The target was a ketosteroid isomerase family protein from Cyanobacteriota.

Target sequence: MSIANDISPTNESAATTDLTIEGIDEPVVLRYFETMNAGEYEATAVLFGDTGTMQPPFEQPIEGKEAIANYLEAEAKGMQLSPKEGIAESLDNDQTQIQVTGKVQTPLFGVNVSWIFLLSAEREILHTRIKLLASPQELLSLRR

Starting binder sequence: NNNVTIGGVTIAMVRRMMAILERFIARYYAGNGRATPEDEEEGRIVLALYERLRALLERLLALQ

Modelled complex:
């Protein structure tokens, strides 16, 4: 008799991370940065809706999970994202727009960045746009 | 000597980053390079970073 149909519903809390972004408490946004910094780009891509898009600077939007993962694998390695703070705005149809500011660091330089996310009612990323921000001091941060 | 460094930075590292920035620059100019003030500011940032890396590369190559 096999009555030990064990369901362990309490172990999900072990996935909690220490990343925080002042003003932002949307788990999908925190997960975006965590997976990007871990280099787990398929995990990043599944955060997007099936027709979700990512728009890097000077790019047309990249559509779909596979295209996004492939782009990140080719282009995002070696970057460390340091989101600092953001603002969330509720929109019609239970969508949410989130703007996060922070820094992207490479081995050679850092640059200030704004990430703009649009989230569906189901908390999938419908669109994210990455914009470079001016910072005079970041041009001086090349290796000593 | 491909092991030449300045501050722990090698020729290979600089060439890789310049190639990445070149793709951004190419996309900037393919979008006609002047669409919005926001695009122009992002373009200036990328171009400034590229020029600094090019200068660093020249210094590294001169040490070979």
């Amino acid at each position: 008799m096999s009555i030990a149909n064990d369901i362990s519903p309490t172990n999900e809390s072990a996935a909690t991370t220490d990343l925080t972004i002042e003003g932002i408490d949307e788990p999908v946004v925190l997960r975006y940065f965590e997976t990007m910094n871990a280099g787990e780009y398929e995990a990043t891509a599944v955060l997007f809706g099936d027709t979700g898009t990512m728009q890097p600077p000077f790019e047309q939007p990249i559509e779909g999970k596979e295209a996004i993962a492939n782009y990140l694998e080719a282009e995002a390695k070696g970057m460390q994202l340091s989101p600092k703070e953001g603002i969330a705005e509720s929109l019609d149809n239970d969508q949410t727009q989130i703007q996060v500011t922070g820094k992207v660091q490479t081995p050679l330089f850092g640059v200030n960045v704004s990430w703009i996310f649009l989230l569906s009612a189901e908390r999938e990323i419908l669109h994210t746009r990455i914009k470079l921000l001016a910072s005079p001091q970041e041009l001086l941060s090349l290796r000593r | 000597n491909n092991n030449v460094t300045i501050g722990g930075v090698t020729i290979a590292m600089v060439r890789r980053m310049m190639a990445i920035l070149e793709r951004f620059i190419a996309r900037y100019y393919a979008g006609n390079g002047r669409a919005t003030p926001e695009d122009e500011e992002e373009g200036r940032i990328v171009l400034a970073l590229y020029e600094r890396l090019r200068a660093l590369l020249e210094r590294l190559l001169a040490l070979q």

Nothing was measured in a laboratory: the structures were computed, and each effect was judged from the predicted interface.

Trial 1 made the mutation Leu49→Pro in the binder's second helix, and predicted affinity fell. The leucine had rested against target residues Phe109 and Leu139, whereas the proline variant could not be placed on the target with confidence. Proline has less hydrophobic reach than leucine and lacks the backbone NH that a helix uses for hydrogen bonding, so both packing and helix shape may have suffered.

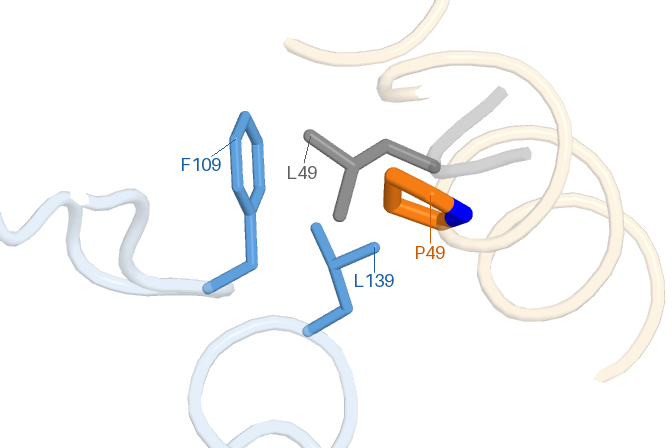
Leu49→Pro near target Phe109 and Leu139, with the old side chain in gray, the new one in orange and target residues in blue. The close-ups each come from a single predicted structure, whose polar contacts are dashed; the text goes by what most predictions agree on, which may be fewer bonds.

In trial 2, Gly31→Leu in the first helix was predicted to be beneficial. Glycine had made no lasting contact with the target, while leucine grazed target Phe58. Salt bridges also appeared from binder Arg27 to target Glu75 and from binder Glu38 to target Arg129. Since the direct contact was light, some of the benefit may have come from replacing a flexible glycine with a good helix former. This variant became the incumbent, the design on which further mutations were made.

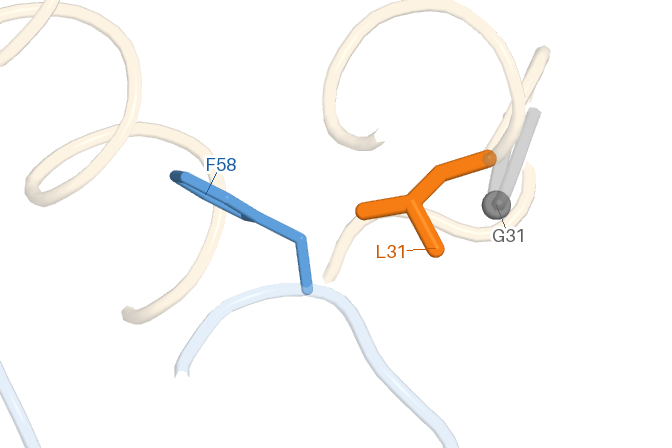
Gly31→Leu beside target Phe58.

Trial 3 repeated Leu49→Pro on the new incumbent, where it was predicted to be deleterious. This time proline was modelled against target Phe109, as leucine had been. Binder Arg23 gained packing with target Glu75, but binder Glu41 and Glu42 lost theirs with target Ala134 and Lys131, respectively. Those losses along the second helix suggested a disturbance reaching beyond the mutated position.

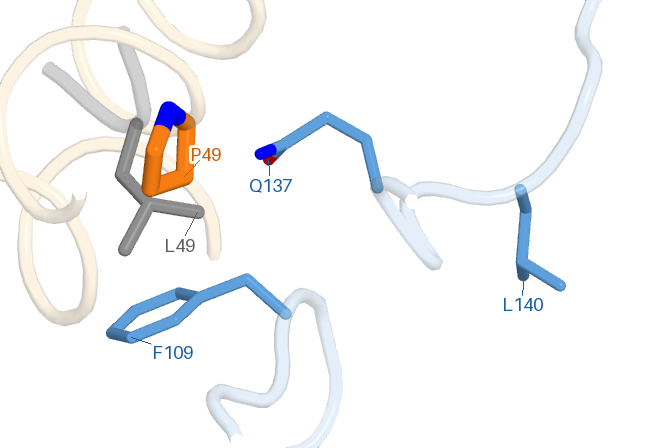
Leu49→Pro with target Phe109, Gln137 and Leu140.

With Met13→Gln in the first helix, trial 4 lowered predicted affinity. Methionine had brushed Pro107 and Leu108 in a target loop, and glutamine kept only a faint contact with the latter. Both salt bridges gained in trial 2 disappeared. A polar amide was probably a poorer partner than methionine for this nonpolar patch.

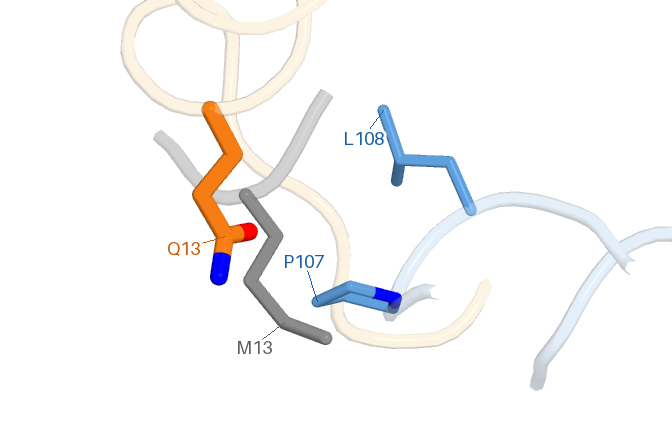
Met13→Gln next to target Pro107 and Leu108.

Trial 5 combined Arg23→Leu/Leu49→Phe, one mutation in each helix, and predicted affinity fell sharply. In the incumbent, Arg23 had formed a salt bridge with target Glu75, and Leu49 had lain against target Phe109. The variant had no reliable binding arrangement. Loss of the charge pair, crowding by the aromatic ring or both could have been responsible.

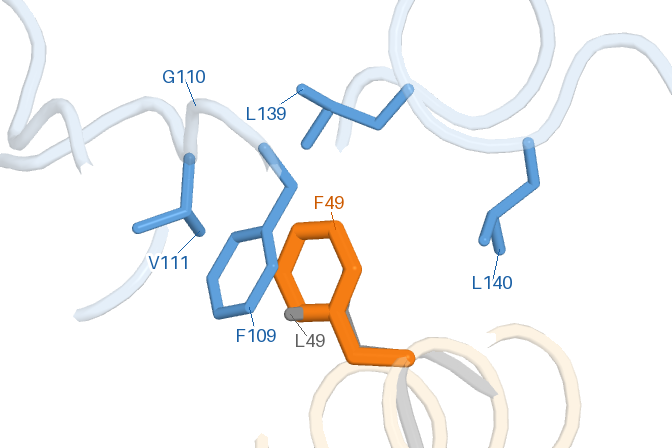
Leu49→Phe, with the variant laid onto the earlier design's pose, near target Phe109, Val111 and Leu139.

Trial 6 tested Arg23→Tyr, which was predicted to be deleterious. The salt bridge from this position to target Glu75 gave way to a hydrogen bond and packing with target Glu59, and binder Glu42 gained a salt bridge to target Arg129. These new contacts apparently did not make up for removing a positive charge near two acidic target residues.

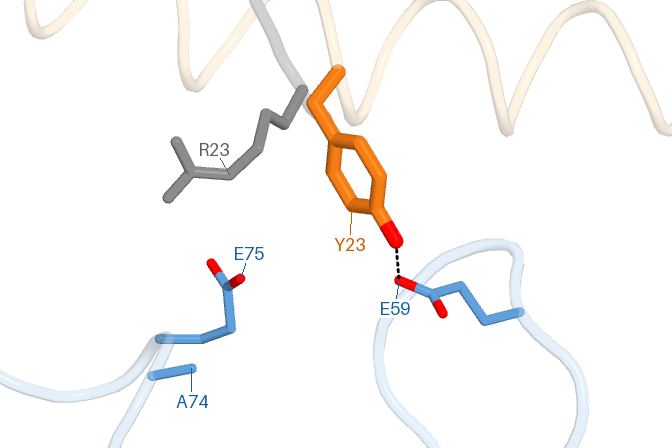
Arg23→Tyr among target Glu59, Ala74 and Glu75.

The first-helix mutation Phe24→Leu, in trial 7, was predicted to be neutral. Phenylalanine had covered target Pro57 and Phe58, while leucine reached only Phe58. Binder Leu21, Arg27 and Glu41 also lost their respective contacts with target Phe109, Glu75 and Ala134. The contacts did not explain why these losses cost so little, and the incumbent was retained.

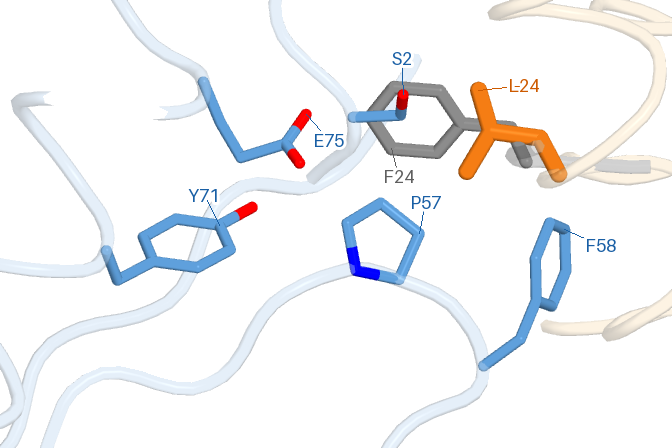
Phe24→Leu with target Pro57, Phe58, Tyr71 and Glu75.

Trial 8 introduced Glu38→Arg/Ile45→Leu into the second helix, and the pair was predicted to be strongly deleterious. Glu38 had formed salt bridges with target Arg129 and Lys131, and Ile45 had nestled against target Leu132, Leu133 and Ala134. No dependable complex was obtained for the variant. Arginine would be expected to repel the two basic target residues, but its effect could not be separated from that of the leucine.

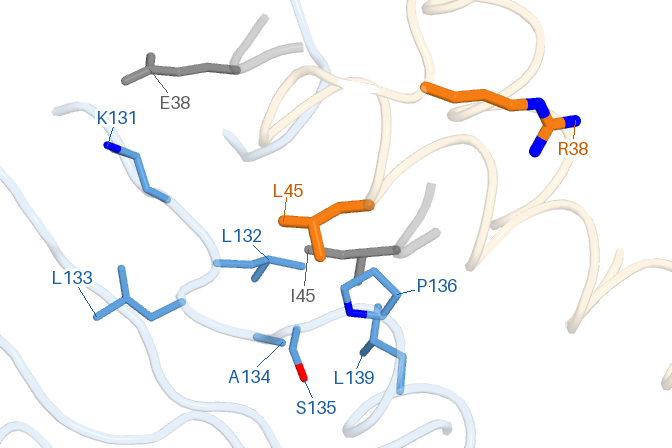
Glu38→Arg/Ile45→Leu along target Lys131, Leu132, Leu133 and Ala134.

In trial 9, Leu21→Ser in the first helix brought a large fall in predicted affinity. Leucine had packed against target Phe109, and with serine the binder's placement became uncertain. A small polar side chain probably left the aromatic ring poorly covered and may also have weakened the helix.

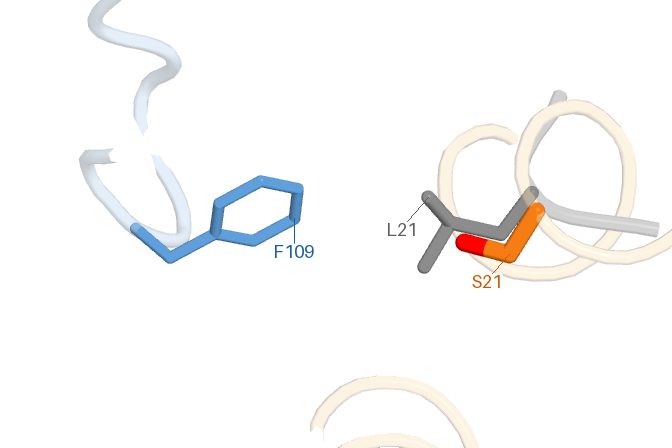
Leu21→Ser beside target Phe109, with the variant laid onto the earlier design's pose.

Trial 10 examined Ile45→Leu alone, and predicted affinity fell steeply. Where isoleucine had fitted against target residues Leu132 to Ala134, leucine gave no trustworthy docked structure. This mutation was therefore enough for a loss like that in trial 8, leaving the effect of Glu38→Arg unresolved. Because the two side chains are isomers that differ in where they branch, shape seemed to matter here beyond hydrophobicity.

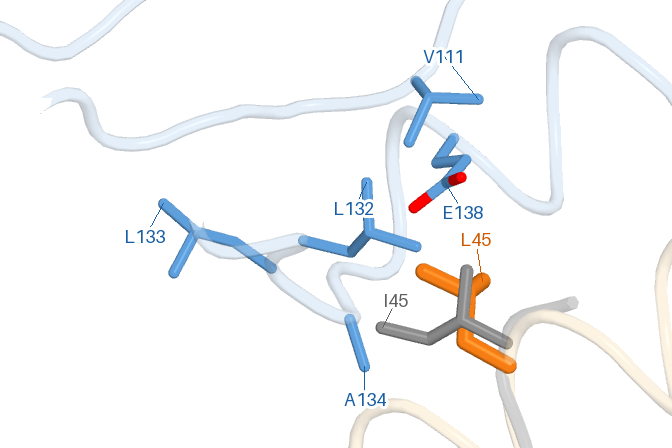
Ile45→Leu near target Val111, Leu132, Leu133 and Ala134.

Trial 11 paired Phe24→Met/Asp39→Glu, and predicted affinity rose. Methionine touched target Pro57 and Phe58 more lightly than phenylalanine had, while the longer glutamate, on the second helix, packed against the Phe58 ring that aspartate had only skimmed. The binder shifted on the target: its Arg27 gained packing with target Phe58, its Leu21 left target Phe109, and the two salt bridges from trial 2 were lost. Flexible side chains may have allowed a better overall seating, although this trial alone could credit neither mutation. Both were carried forward in the new incumbent.

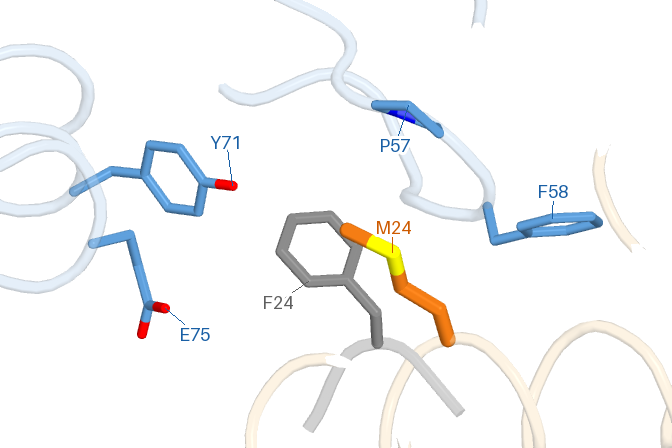
Phe24→Met with target Pro57, Phe58, Tyr71 and Glu75.

The reversion Met24→Phe, in trial 12, was predicted to be strongly deleterious. The ring restored fuller packing with target Pro57 and Phe58, and binder Glu38 regained its salt bridge to target Arg129, so the contacts did not account for the loss. With binder Glu39 held constant, however, the comparison showed that methionine mattered to the incumbent's predicted affinity.

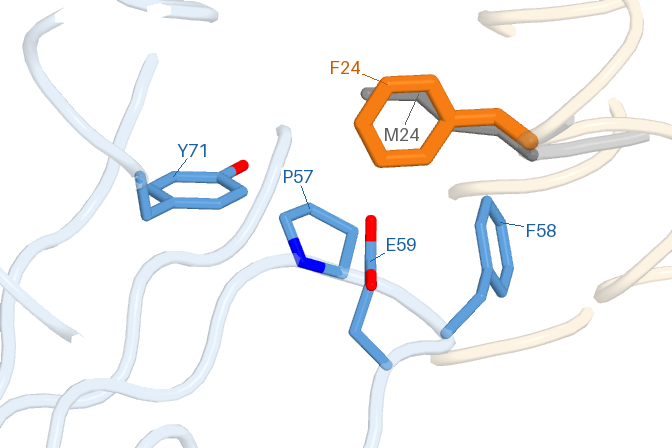
Met24→Phe near target Pro57, Phe58, Glu59 and Tyr71.

Trial 13 made Ile45→Met, and predicted affinity fell far below that of the incumbent. Methionine kept contact with target Leu132 and Leu133 but exchanged Ala134 for Gln137, while binder Arg52 gained packing with target Leu139. Taken with the leucine result, this suggested that the site favored the compact, β-branched shape of isoleucine.

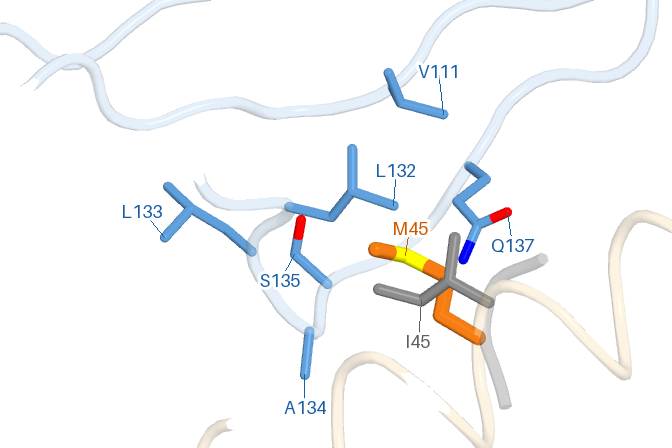
Ile45→Met with target Leu132, Leu133, Ala134 and Gln137.

In trial 14, Met17→Asp in the first helix was predicted to be beneficial. Methionine had lain across target Thr106, Leu108 and Phe109. Aspartate still packed against the last two, and it formed hydrogen bonds to Thr106 and the backbone of Leu108. Nearby, binder Met13 moved from target Pro107 to Leu108, and binder Val14 and Ile20 picked up target Leu108 and Met79, respectively, while binder Arg27 left target Phe58. The short carboxylate probably satisfied polar groups in this otherwise hydrophobic loop and let the helix settle closer. The variant became the incumbent.

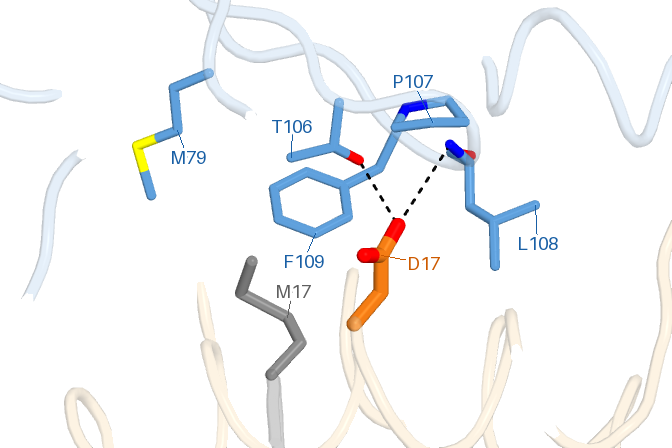
Met17→Asp beside target Met79, Thr106, Pro107, Leu108 and Phe109.

Trial 15 reversed a charge with Glu39→Lys, and the fall in predicted affinity was large. Lysine lay against target Phe58 as glutamate had, but it brought a positive charge close to target Arg129. Binder Leu31 and Val46 lost contact with target Phe58, and binder Arg27 traded its salt bridge with target Glu75 for packing against that ring. Repulsion was a plausible cause of the rearrangement.

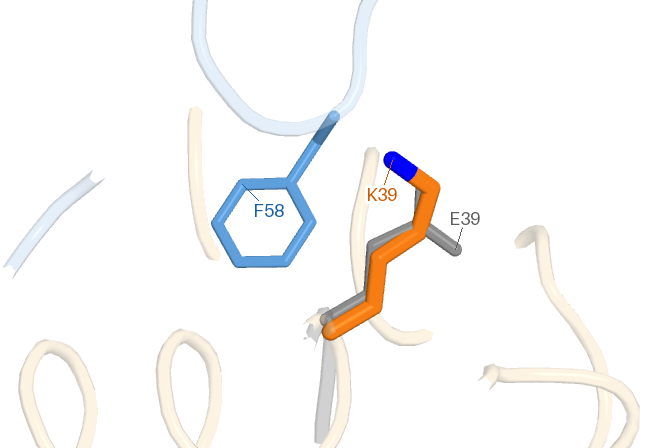
Glu39→Lys next to target Phe58.

Trial 16, Glu38→Gln/Arg52→Trp, left predicted affinity essentially unchanged. Glutamine gave up the salt bridge to target Arg129, stayed against Lys131 and hydrogen-bonded to the backbone of Leu132. Farther along the second helix, Arg52 had touched target Leu139 while lying near the like charge of target Arg143, and tryptophan instead met target Leu108. Binder Asp17 gained packing with target Thr106 but lost its hydrogen bond to the Leu108 backbone, and binder Leu31 left target Phe58. Gains and losses may have cancelled, and neither mutation was kept.

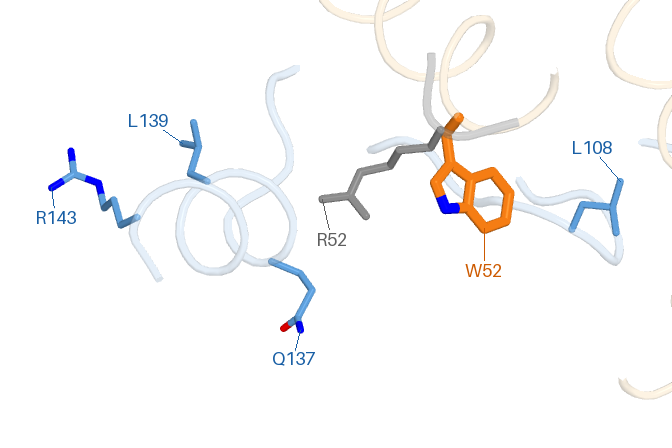
Arg52→Trp among target Leu108, Gln137, Leu139 and Arg143.

In trial 17, Glu38→Gln/Val46→Ile was predicted to be neutral. Glutamine again replaced the salt bridge to target Arg129 with a hydrogen bond to the backbone of target Leu132. Isoleucine sat against target Phe58 just as valine had, and binder Ile20 lost contact with target Met79. Both glutamine variants suggested that binder position 38 did not strictly need a negative charge. The incumbent stayed in place.

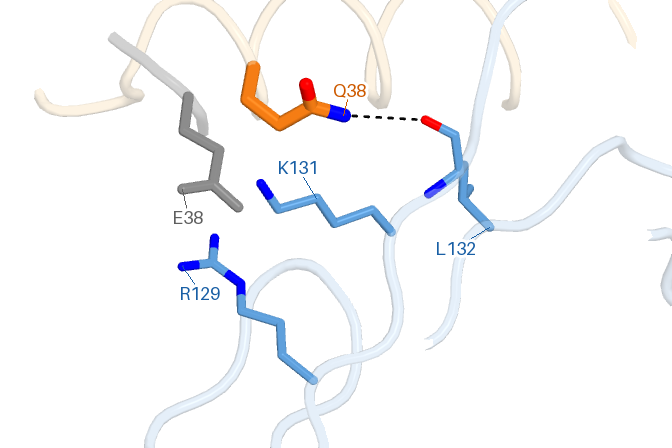
Glu38→Gln near target Arg129, Lys131 and Leu132.

Trial 18 made the reversion Glu39→Asp, with no appreciable change in predicted affinity. The shorter side chain kept its negative charge but made only glancing contact with target Phe58. Set beside the lysine result, this implied that charge mattered more than length here. Together with trial 12, it also pointed to binder Met24 as the likelier source of the gain in trial 11. The incumbent retained Glu39.

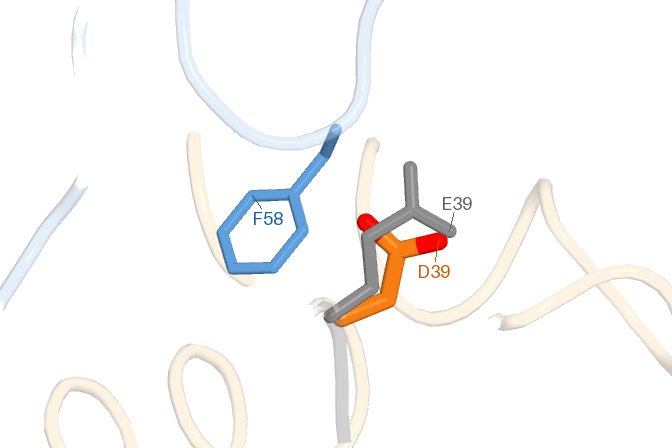
Glu39→Asp beside target Phe58.

The best design overall was the incumbent from trial 14, which carried Met17→Asp/Phe24→Met/Gly31→Leu/Asp39→Glu. Its predicted affinity was far above that of the starting binder, and its interface was modelled with confidence.

Final binder sequence: NNNVTIGGVTIAMVRRDMAILERMIARYYALNGRATPEEEEEGRIVLALYERLRALLERLLALQ

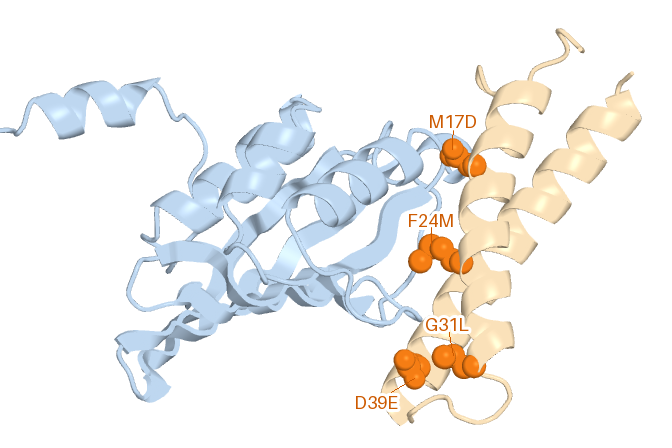
The whole final complex, with the target in pale blue, the binder in pale orange and the side chains that differ from the start as orange spheres.

The predictions favored a binder that covered three largely nonpolar patches of this target. At the target's Thr106 to Phe109 loop, they favored hydrophobic side chains at binder positions 13, 21 and 49, with an aspartate at 17 to accept hydrogen bonds. Around target Pro57 and Phe58, they preferred methionine to phenylalanine at binder position 24 and leucine to glycine at 31. Against target Leu132 to Ala134, isoleucine at binder position 45 was strongly preferred to leucine or methionine. Binder Tyr28, Glu42 and Leu53 also contacted these patches but were never varied.

Around the patches, the predictions favored complementary charges: arginine at binder position 23 facing target Glu75, accompanied by the untested Arg27, and either acidic residue at binder position 39 near target Arg129. Binder positions 38, 46 and 52 tolerated glutamine, isoleucine and tryptophan, respectively, in the pairs tried. The changes predicted to be worth avoiding in the binder were proline at 49, glutamine at 13, serine at 21, loss of the positive charge at 23, a positive charge at 39, and even seemingly conservative replacements of Ile45.